# Mutations in a nanobody against Flavobacterium phosphoglycerate mutase

The target is a phosphoglycerate mutase from Flavobacterium, possibly a single domain of the protein. The modelled site spans a helical surface, its adjoining loops and the neighbouring strands.

Target sequence: MTITSAQDTYTTIYLIRHAEKADTSADTHLSEAGKERAVRWMEYLVANRIQAIYTTPYNRTRETAQPLADALNMKPIEYSPRDMDLAAIIKKHENSAVLIVGHSNTIPGYINRLTGKDEYSDIPEDEFGRLYMVNVENGKVIDIQIEEL

Starting nanobody (VHH): QVQLQESGGGLVQAGGSLRLSCAASGSLSNVLIMGWYRQAPGKEREFVAGITSNGSTFYADSVKGRFTISRDNAKNTVYLQMNSLKPEDTAVYYCAVLKASGGVPRRNIGRVYRYWGQGTQVTVSS

In silico complex, binder last:
Amino acid sequence: MTITSAQDTYTTIYLIRHAEKADTSADTHLSEAGKERAVRWMEYLVANRIQAIYTTPYNRTRETAQPLADALNMKPIEYSPRDMDLAAIIKKHENSAVLIVGHSNTIPGYINRLTGKDEYSDIPEDEFGRLYMVNVENGKVIDIQIEEL
Amino acid sequence: QVQLQESGGGLVQAGGSLRLSCAASGSLSNVLIMGWYRQAPGKEREFVAGITSNGSTFYADSVKGRFTISRDNAKNTVYLQMNSLKPEDTAVYYCAVLKASGGVPRRNIGRVYRYWGQGTQVTVSS
Repeated sequence: MTITSAQDTYTTIYLIRHAEKADTSADTHLSEAGKERAVRWMEYLVANRIQAIYTTPYNRTRETAQPLADALNMKPIEYSPRDMDLAAIIKKHENSAVLIVGHSNTIPGYINRLTGKDEYSDIPEDEFGRLYMVNVENGKVIDIQIEEL
Repeated sequence: QVQLQESGGGLVQAGGSLRLSCAASGSLSNVLIMGWYRQAPGKEREFVAGITSNGSTFYADSVKGRFTISRDNAKNTVYLQMNSLKPEDTAVYYCAVLKASGGVPRRNIGRVYRYWGQGTQVTVSS
């Protein structure tokens, strides 16, 4: 068995909720505040070696990612909220970083499933500036940080 | 480290046009984005337009279709063509450069440094 691909690897997963919504419709766009926050996410993350951006198939998540995607010249990869598996993401993106844009009731669950611990509850519905940063070394989560934008 | 010199501001009647220029000099390695922000009296500085090192452009919704950002890489100069100006566009316009620190980010955590010019006043009269 060859061990070269997993040895001495470091992956960072950035996870955010979509930015502020324009209204309560099923596939709403971002509000003006949400569009401004999307630009602030781009400014905050553009230097972080992000090599892939994942969004759900909703306007609000796509639009949250779009300024960063433009700045990095990337096309976001679509995922189903029920199918996200952070362990698979780690394996696919060794020695790099990814951004996952999701929802208040999915992002914390992805992290809990990865760690096997029930540590993080749903993101409060009025919170749009929270960044989860999951650092993985050689396949093991070594650190989880939360920052507010 | 990075010096930014804006020019092209002034007084214009509503419906008119101005072209802003920003010449960048100094340490220009690892520039990710050059762009324009503006600050109207009593308001926070807000994003207007950006252009990436590979030439992709993006704009605040309030200026889309009226403003065009462009770049001359040989001169390290970015331009903002402002058409169909409105009194609401009155502000000090700042050139900005967003630059990454050199090298590979530690634990993929990069630092973004922002550099600002001194600003140029744009006043749109009704």

Nothing here is measured in a laboratory: all structures and outcomes are computed. Residues are numbered sequentially along each chain, not by an antibody scheme.

In the starting model, the nanobody's framework, CDR1 and CDR2 cover the target helices around V39, M42, E43 and A71, while CDR3 reaches past target N48 toward Y10 and Y14. Each trial is compared with the parent, the best design up to that point.

## Trial 1: I109P

I109P in CDR3 is predicted to be neutral, so the parent stays. The isoleucine only grazes target Y14 and N48, whereas the proline rests against Y44, M133 and E147. The pose shifts: binder R107 gains a salt bridge to target D143, and binder I33 loses target M42. These exchanges may offset one another.

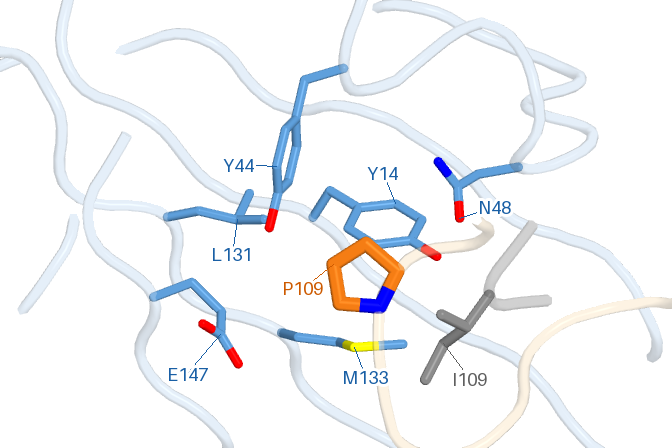
I109P beside target Y14, Y44 and M133, with the old side chain gray, the new one orange and target residues blue. Each close-up shows one of several predicted models, with close polar atoms joined by dashes; the description keeps to bonds found in a majority of the models.

## Trial 2: R107M

Predicted affinity holds steady with R107M in CDR3, which is not kept. Methionine gives up the arginine's hydrogen bond to target Y10 but retains the packing there and the backbone hydrogen bond to T12. The lost bond therefore seems to contribute little.

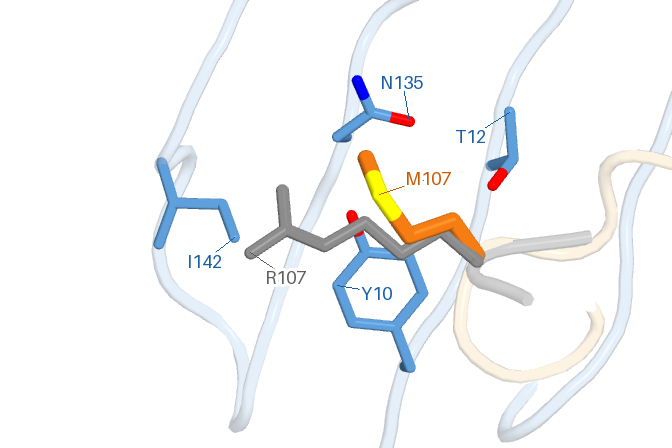
R107M with target Y10, T12, N135 and I142.

## Trial 3: G110S

The modelled interface improves with G110S in CDR3, and this design becomes the parent. Serine preserves the glycine's backbone hydrogen bond to target N48 and adds contact with A47. The pose shifts too: binder R106 meets target Y10 and forms a salt bridge with E137, while binder R107 loses its packing against Y10 and its bond to T12. A small side chain may help by filling space and restricting a flexible loop.

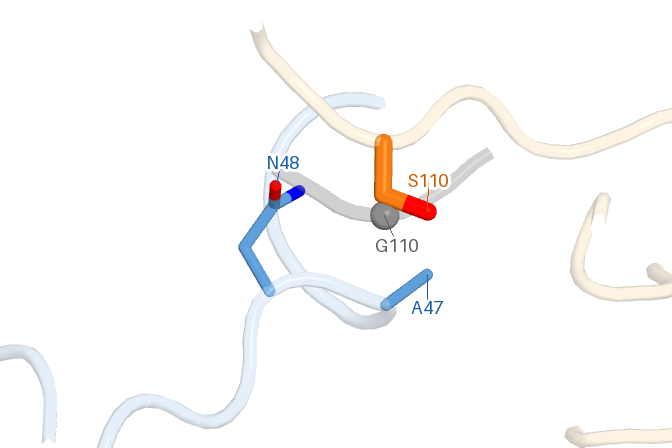
G110S next to target A47 and N48.

## Trial 4: I109P alongside S110

On the new parent, I109P is predicted to be deleterious and is dropped. Binder I109 now nestles among target Y14, Y44, N48 and L131. Proline keeps Y44 but trades the others for M133 and E147. The mutation that was neutral earlier probably carries a cost now because the isoleucine has gained useful packing.

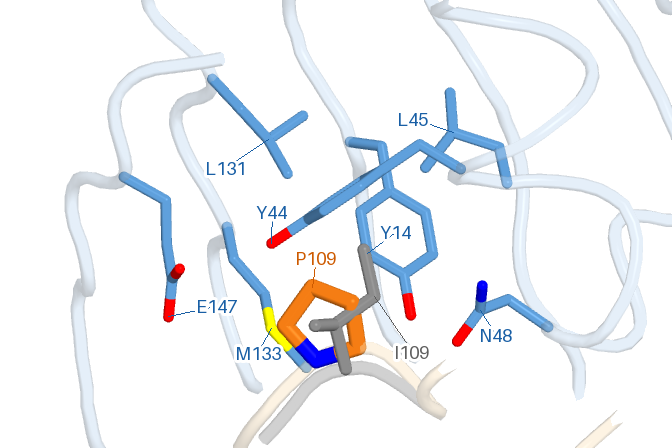
I109P among target Y14, Y44, N48, L131, M133 and E147.

## Trial 5: S56N and N108G

Together, S56N in CDR2 and N108G in CDR3 are predicted to stabilize the complex, and both are carried forward. Binder N56 lies against target N73, which the serine scarcely reaches. Binder N108 has only marginal contact with target M133 and Q145, whereas G108 makes backbone hydrogen bonds to Y14 and N135. Glycine may let the loop approach the strands, but this trial cannot divide the credit between the mutations.

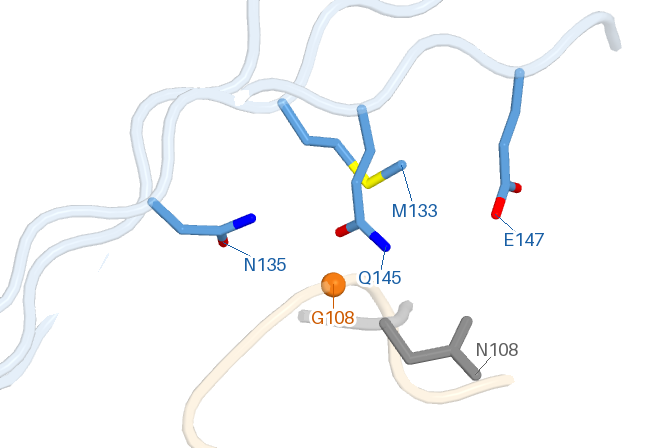
N108G near target M133, N135, Q145 and E147.

## Trial 6: S110Q

S110Q leaves predicted affinity about the same, and serine stays. Both CDR3 residues make the backbone hydrogen bond to target N48. Glutamine also touches A47, which serine does not in this parent, while binder Y37 loses its packing against target E43. The longer side chain appears to offer no net advantage.

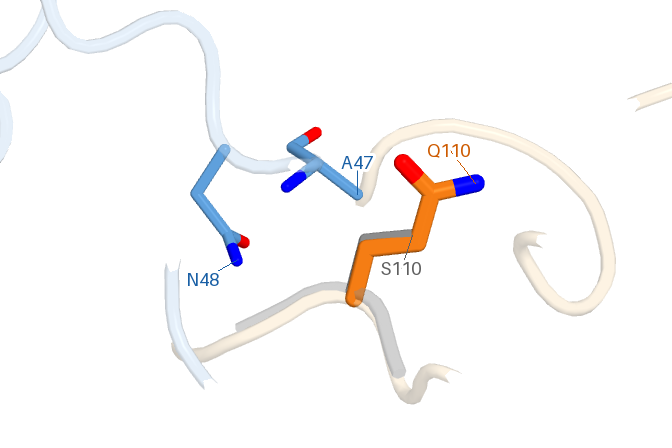
S110Q beside target A47 and N48.

## Trial 7: R106K

The CDR3 mutation R106K is predicted to be neutral and is not adopted. Lysine still lies against target Y10 but lacks the arginine's hydrogen bond to it. As at binder position 107, a side-chain bond to this tyrosine looks dispensable.

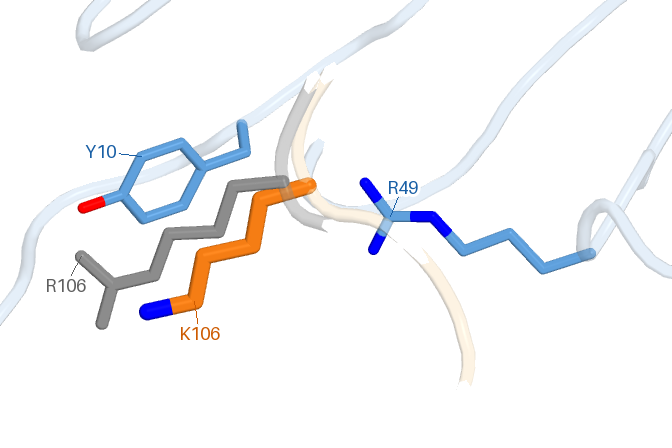
R106K with target Y10 and R49.

## Trial 8: F58M

Predicted affinity rises with F58M in CDR2, which joins the parent. Methionine contacts the same target residues as phenylalanine: M42, D70 and A71. The gains are elsewhere, as binder I33, N56 and D61 settle against target M42, A71 and K35, respectively. A flexible hydrophobic chain may fit these helices better than a rigid ring, letting its neighbours move in.

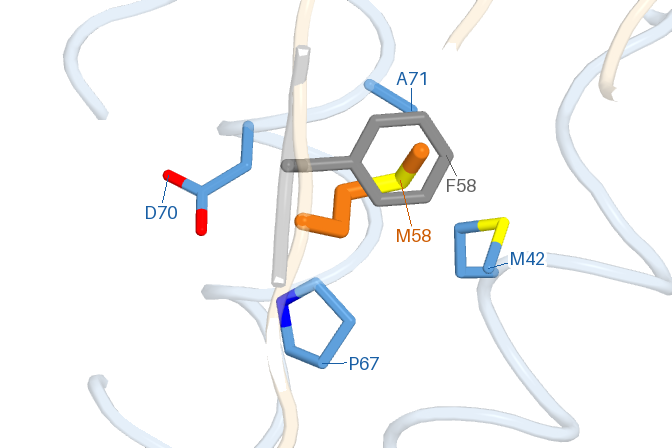
F58M against target M42, P67, D70 and A71.

## Trial 9: R107P and V112F

The modelled interface is no better or worse with R107P and V112F in CDR3, so neither is kept. Proline exchanges the arginine's contacts with target N135 and I142 for M133 and Q145. Phenylalanine presses against target E43 and Y44, where valine only skims E43, V46 and A47. Binder G108 loses its bond to target N135, however, and binder I33 and V104 lose contacts, which may cancel the added packing.

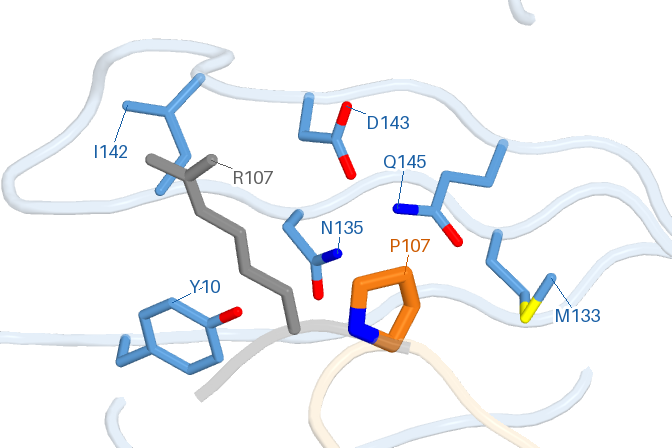
R107P near target M133, N135, I142 and Q145.

## Trial 10: R106F and I109T

Combining R106F and I109T in CDR3 is predicted to destabilize the complex, and the parent stands. Phenylalanine stays against target Y10 without the hydrogen bond. Threonine keeps target Y44 but loses M133, and binder G108 loses its bond to target Y14. Since R106K sheds the Y10 bond harmlessly, the smaller, more polar threonine is a plausible cause, though neither mutation is tested alone.

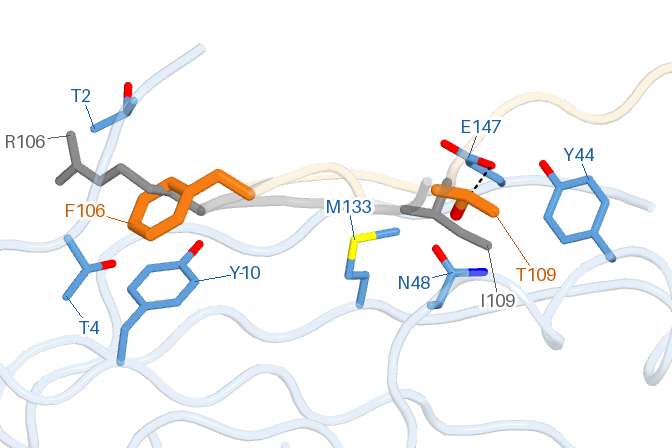
I109T and R106F with target Y10, Y44 and M133.

## Trial 11: I109W

Predicted affinity falls with I109W, so isoleucine remains. Tryptophan extends this CDR3 position's reach from target Y44 and M133 to Y14, N48, L131 and E147 as well. Yet binder G108 loses its backbone bonds to target N135 and Q145, and binder R111 no longer leans on target Y44. The bulky ring seems to gain its contacts at the expense of the surrounding loop.

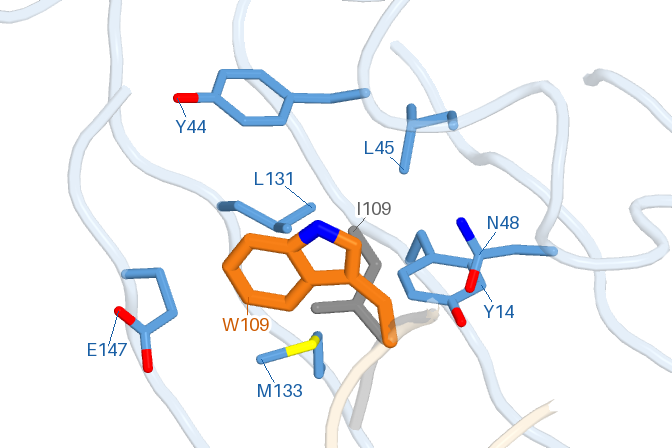
I109W among target Y14, Y44, N48, L131, M133 and E147.

## Trial 12: N56F

The modelled interface deteriorates sharply with N56F in CDR2, which is discarded. Asparagine hydrogen-bonds to the backbone of target A71 and fits against A71 and N73. Phenylalanine retains only the N73 contact, and binder M58 loses target M42. The ring cannot replace the hydrogen bond and may also displace its neighbours.

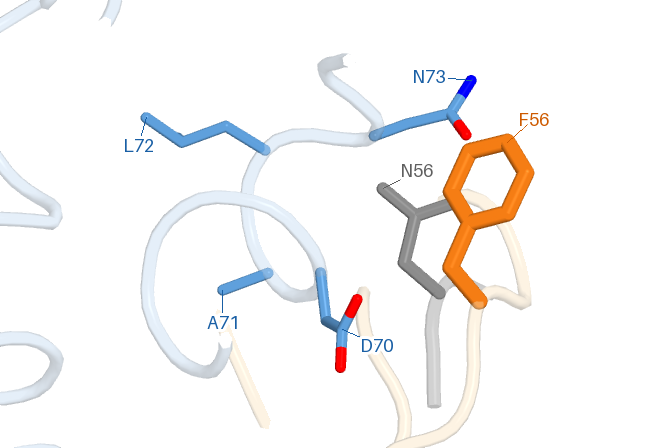
N56F beside target D70, A71, L72 and N73.

## Trial 13: N56R

N56R is predicted to be strongly deleterious and is also rejected. Arginine contacts and hydrogen-bonds to target N73, but both the packing and the backbone bond at A71 disappear. Polarity alone seems insufficient; the short amide probably places its donor where the target backbone can accept it.

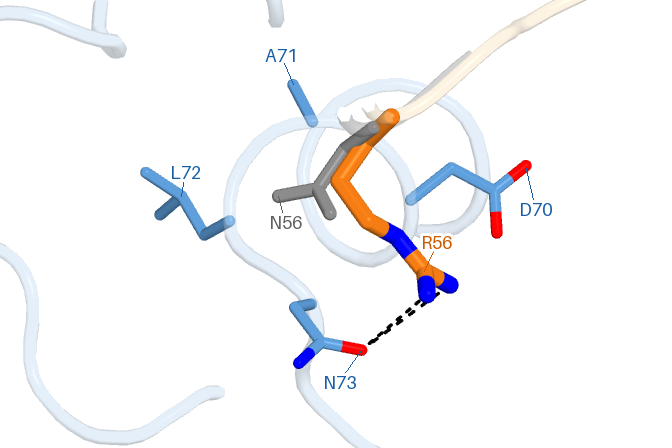
N56R beside target D70, A71, L72 and N73.

## Trial 14: G108S

G108S in CDR3 makes little difference to predicted affinity, and glycine stays. Serine loses the backbone bonds to target Y14, N135 and Q145 and merely brushes N48 and M133. Binder R107, meanwhile, gains backbone bonds to target Y10 and Q145, suggesting that the loop has another, comparable way to hold the strands.

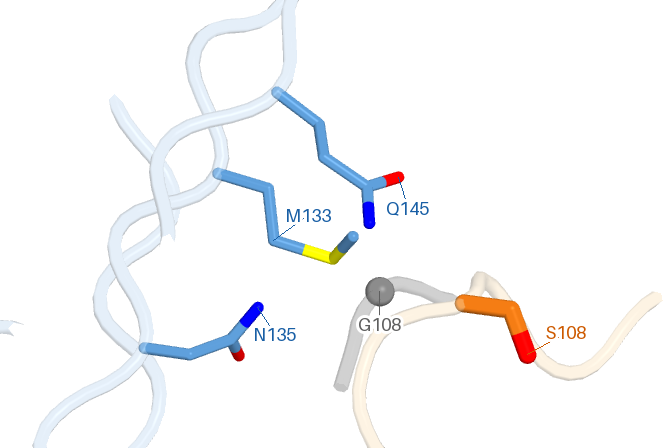
G108S near target M133, N135 and Q145.

## Trial 15: N56I and R106G

With N56I in CDR2 and R106G in CDR3, predicted affinity falls steeply, and the parent is retained. Isoleucine touches target N73 but loses the packing and hydrogen bond at A71. Glycine replaces the arginine's side-chain contacts with target Y10 by a backbone hydrogen bond. The result resembles the other replacements of N56, although R106G may contribute.

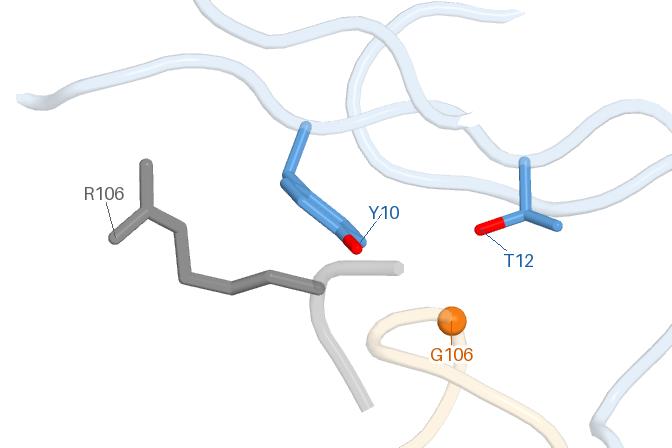
R106G near target Y10 and T12, with the old binder laid onto the new pose.

## The final design

The best design is that of trial 8, carrying S56N, F58M, N108G and G110S. Its interface is confidently modelled and predicted to be far better than the starting one.

Final sequence: QVQLQESGGGLVQAGGSLRLSCAASGSLSNVLIMGWYRQAPGKEREFVAGITSNGNTMYADSVKGRFTISRDNAKNTVYLQMNSLKPEDTAVYYCAVLKASGGVPRRGISRVYRYWGQGTQVTVSS

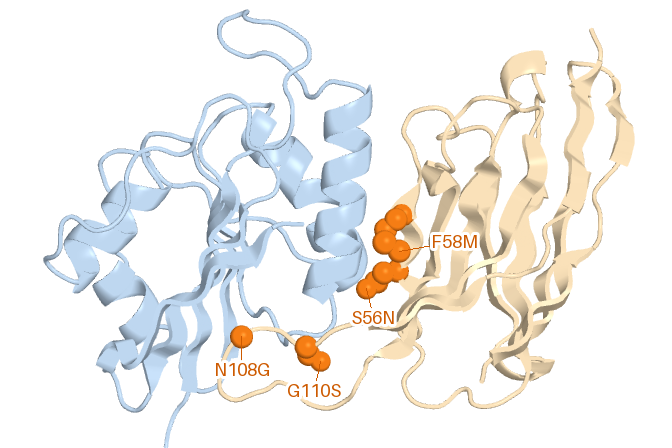
The final complex, with the target pale blue, the binder pale orange and side chains that differ from the start as orange spheres.

## What this target wants from a binder

On the helical side, the predictions favor asparagine at binder position 56, bonded to the backbone of target A71, and methionine over phenylalanine at 58, against target M42, D70 and A71. Binder Y37 and R114 engage target E43, and binder D61 pairs with target K35, though no trial tests these positions.

In CDR3, the predictions favor a medium-sized hydrophobic residue, isoleucine, at 109 against target Y44 and M133. At 110, serine is preferred to glycine and glutamine does about as well, with the backbone bond to target N48 preserved. Glycine or serine suits 108, and arginine or lysine suits 106. Position 107 appears tolerant.

The models most strongly disfavor replacing N56 with residues that lose the bond to target A71. They also argue against tryptophan at 109, proline there once the isoleucine is well seated, and possibly threonine. Extra contacts at one position are a poor guide when neighbouring residues lose theirs.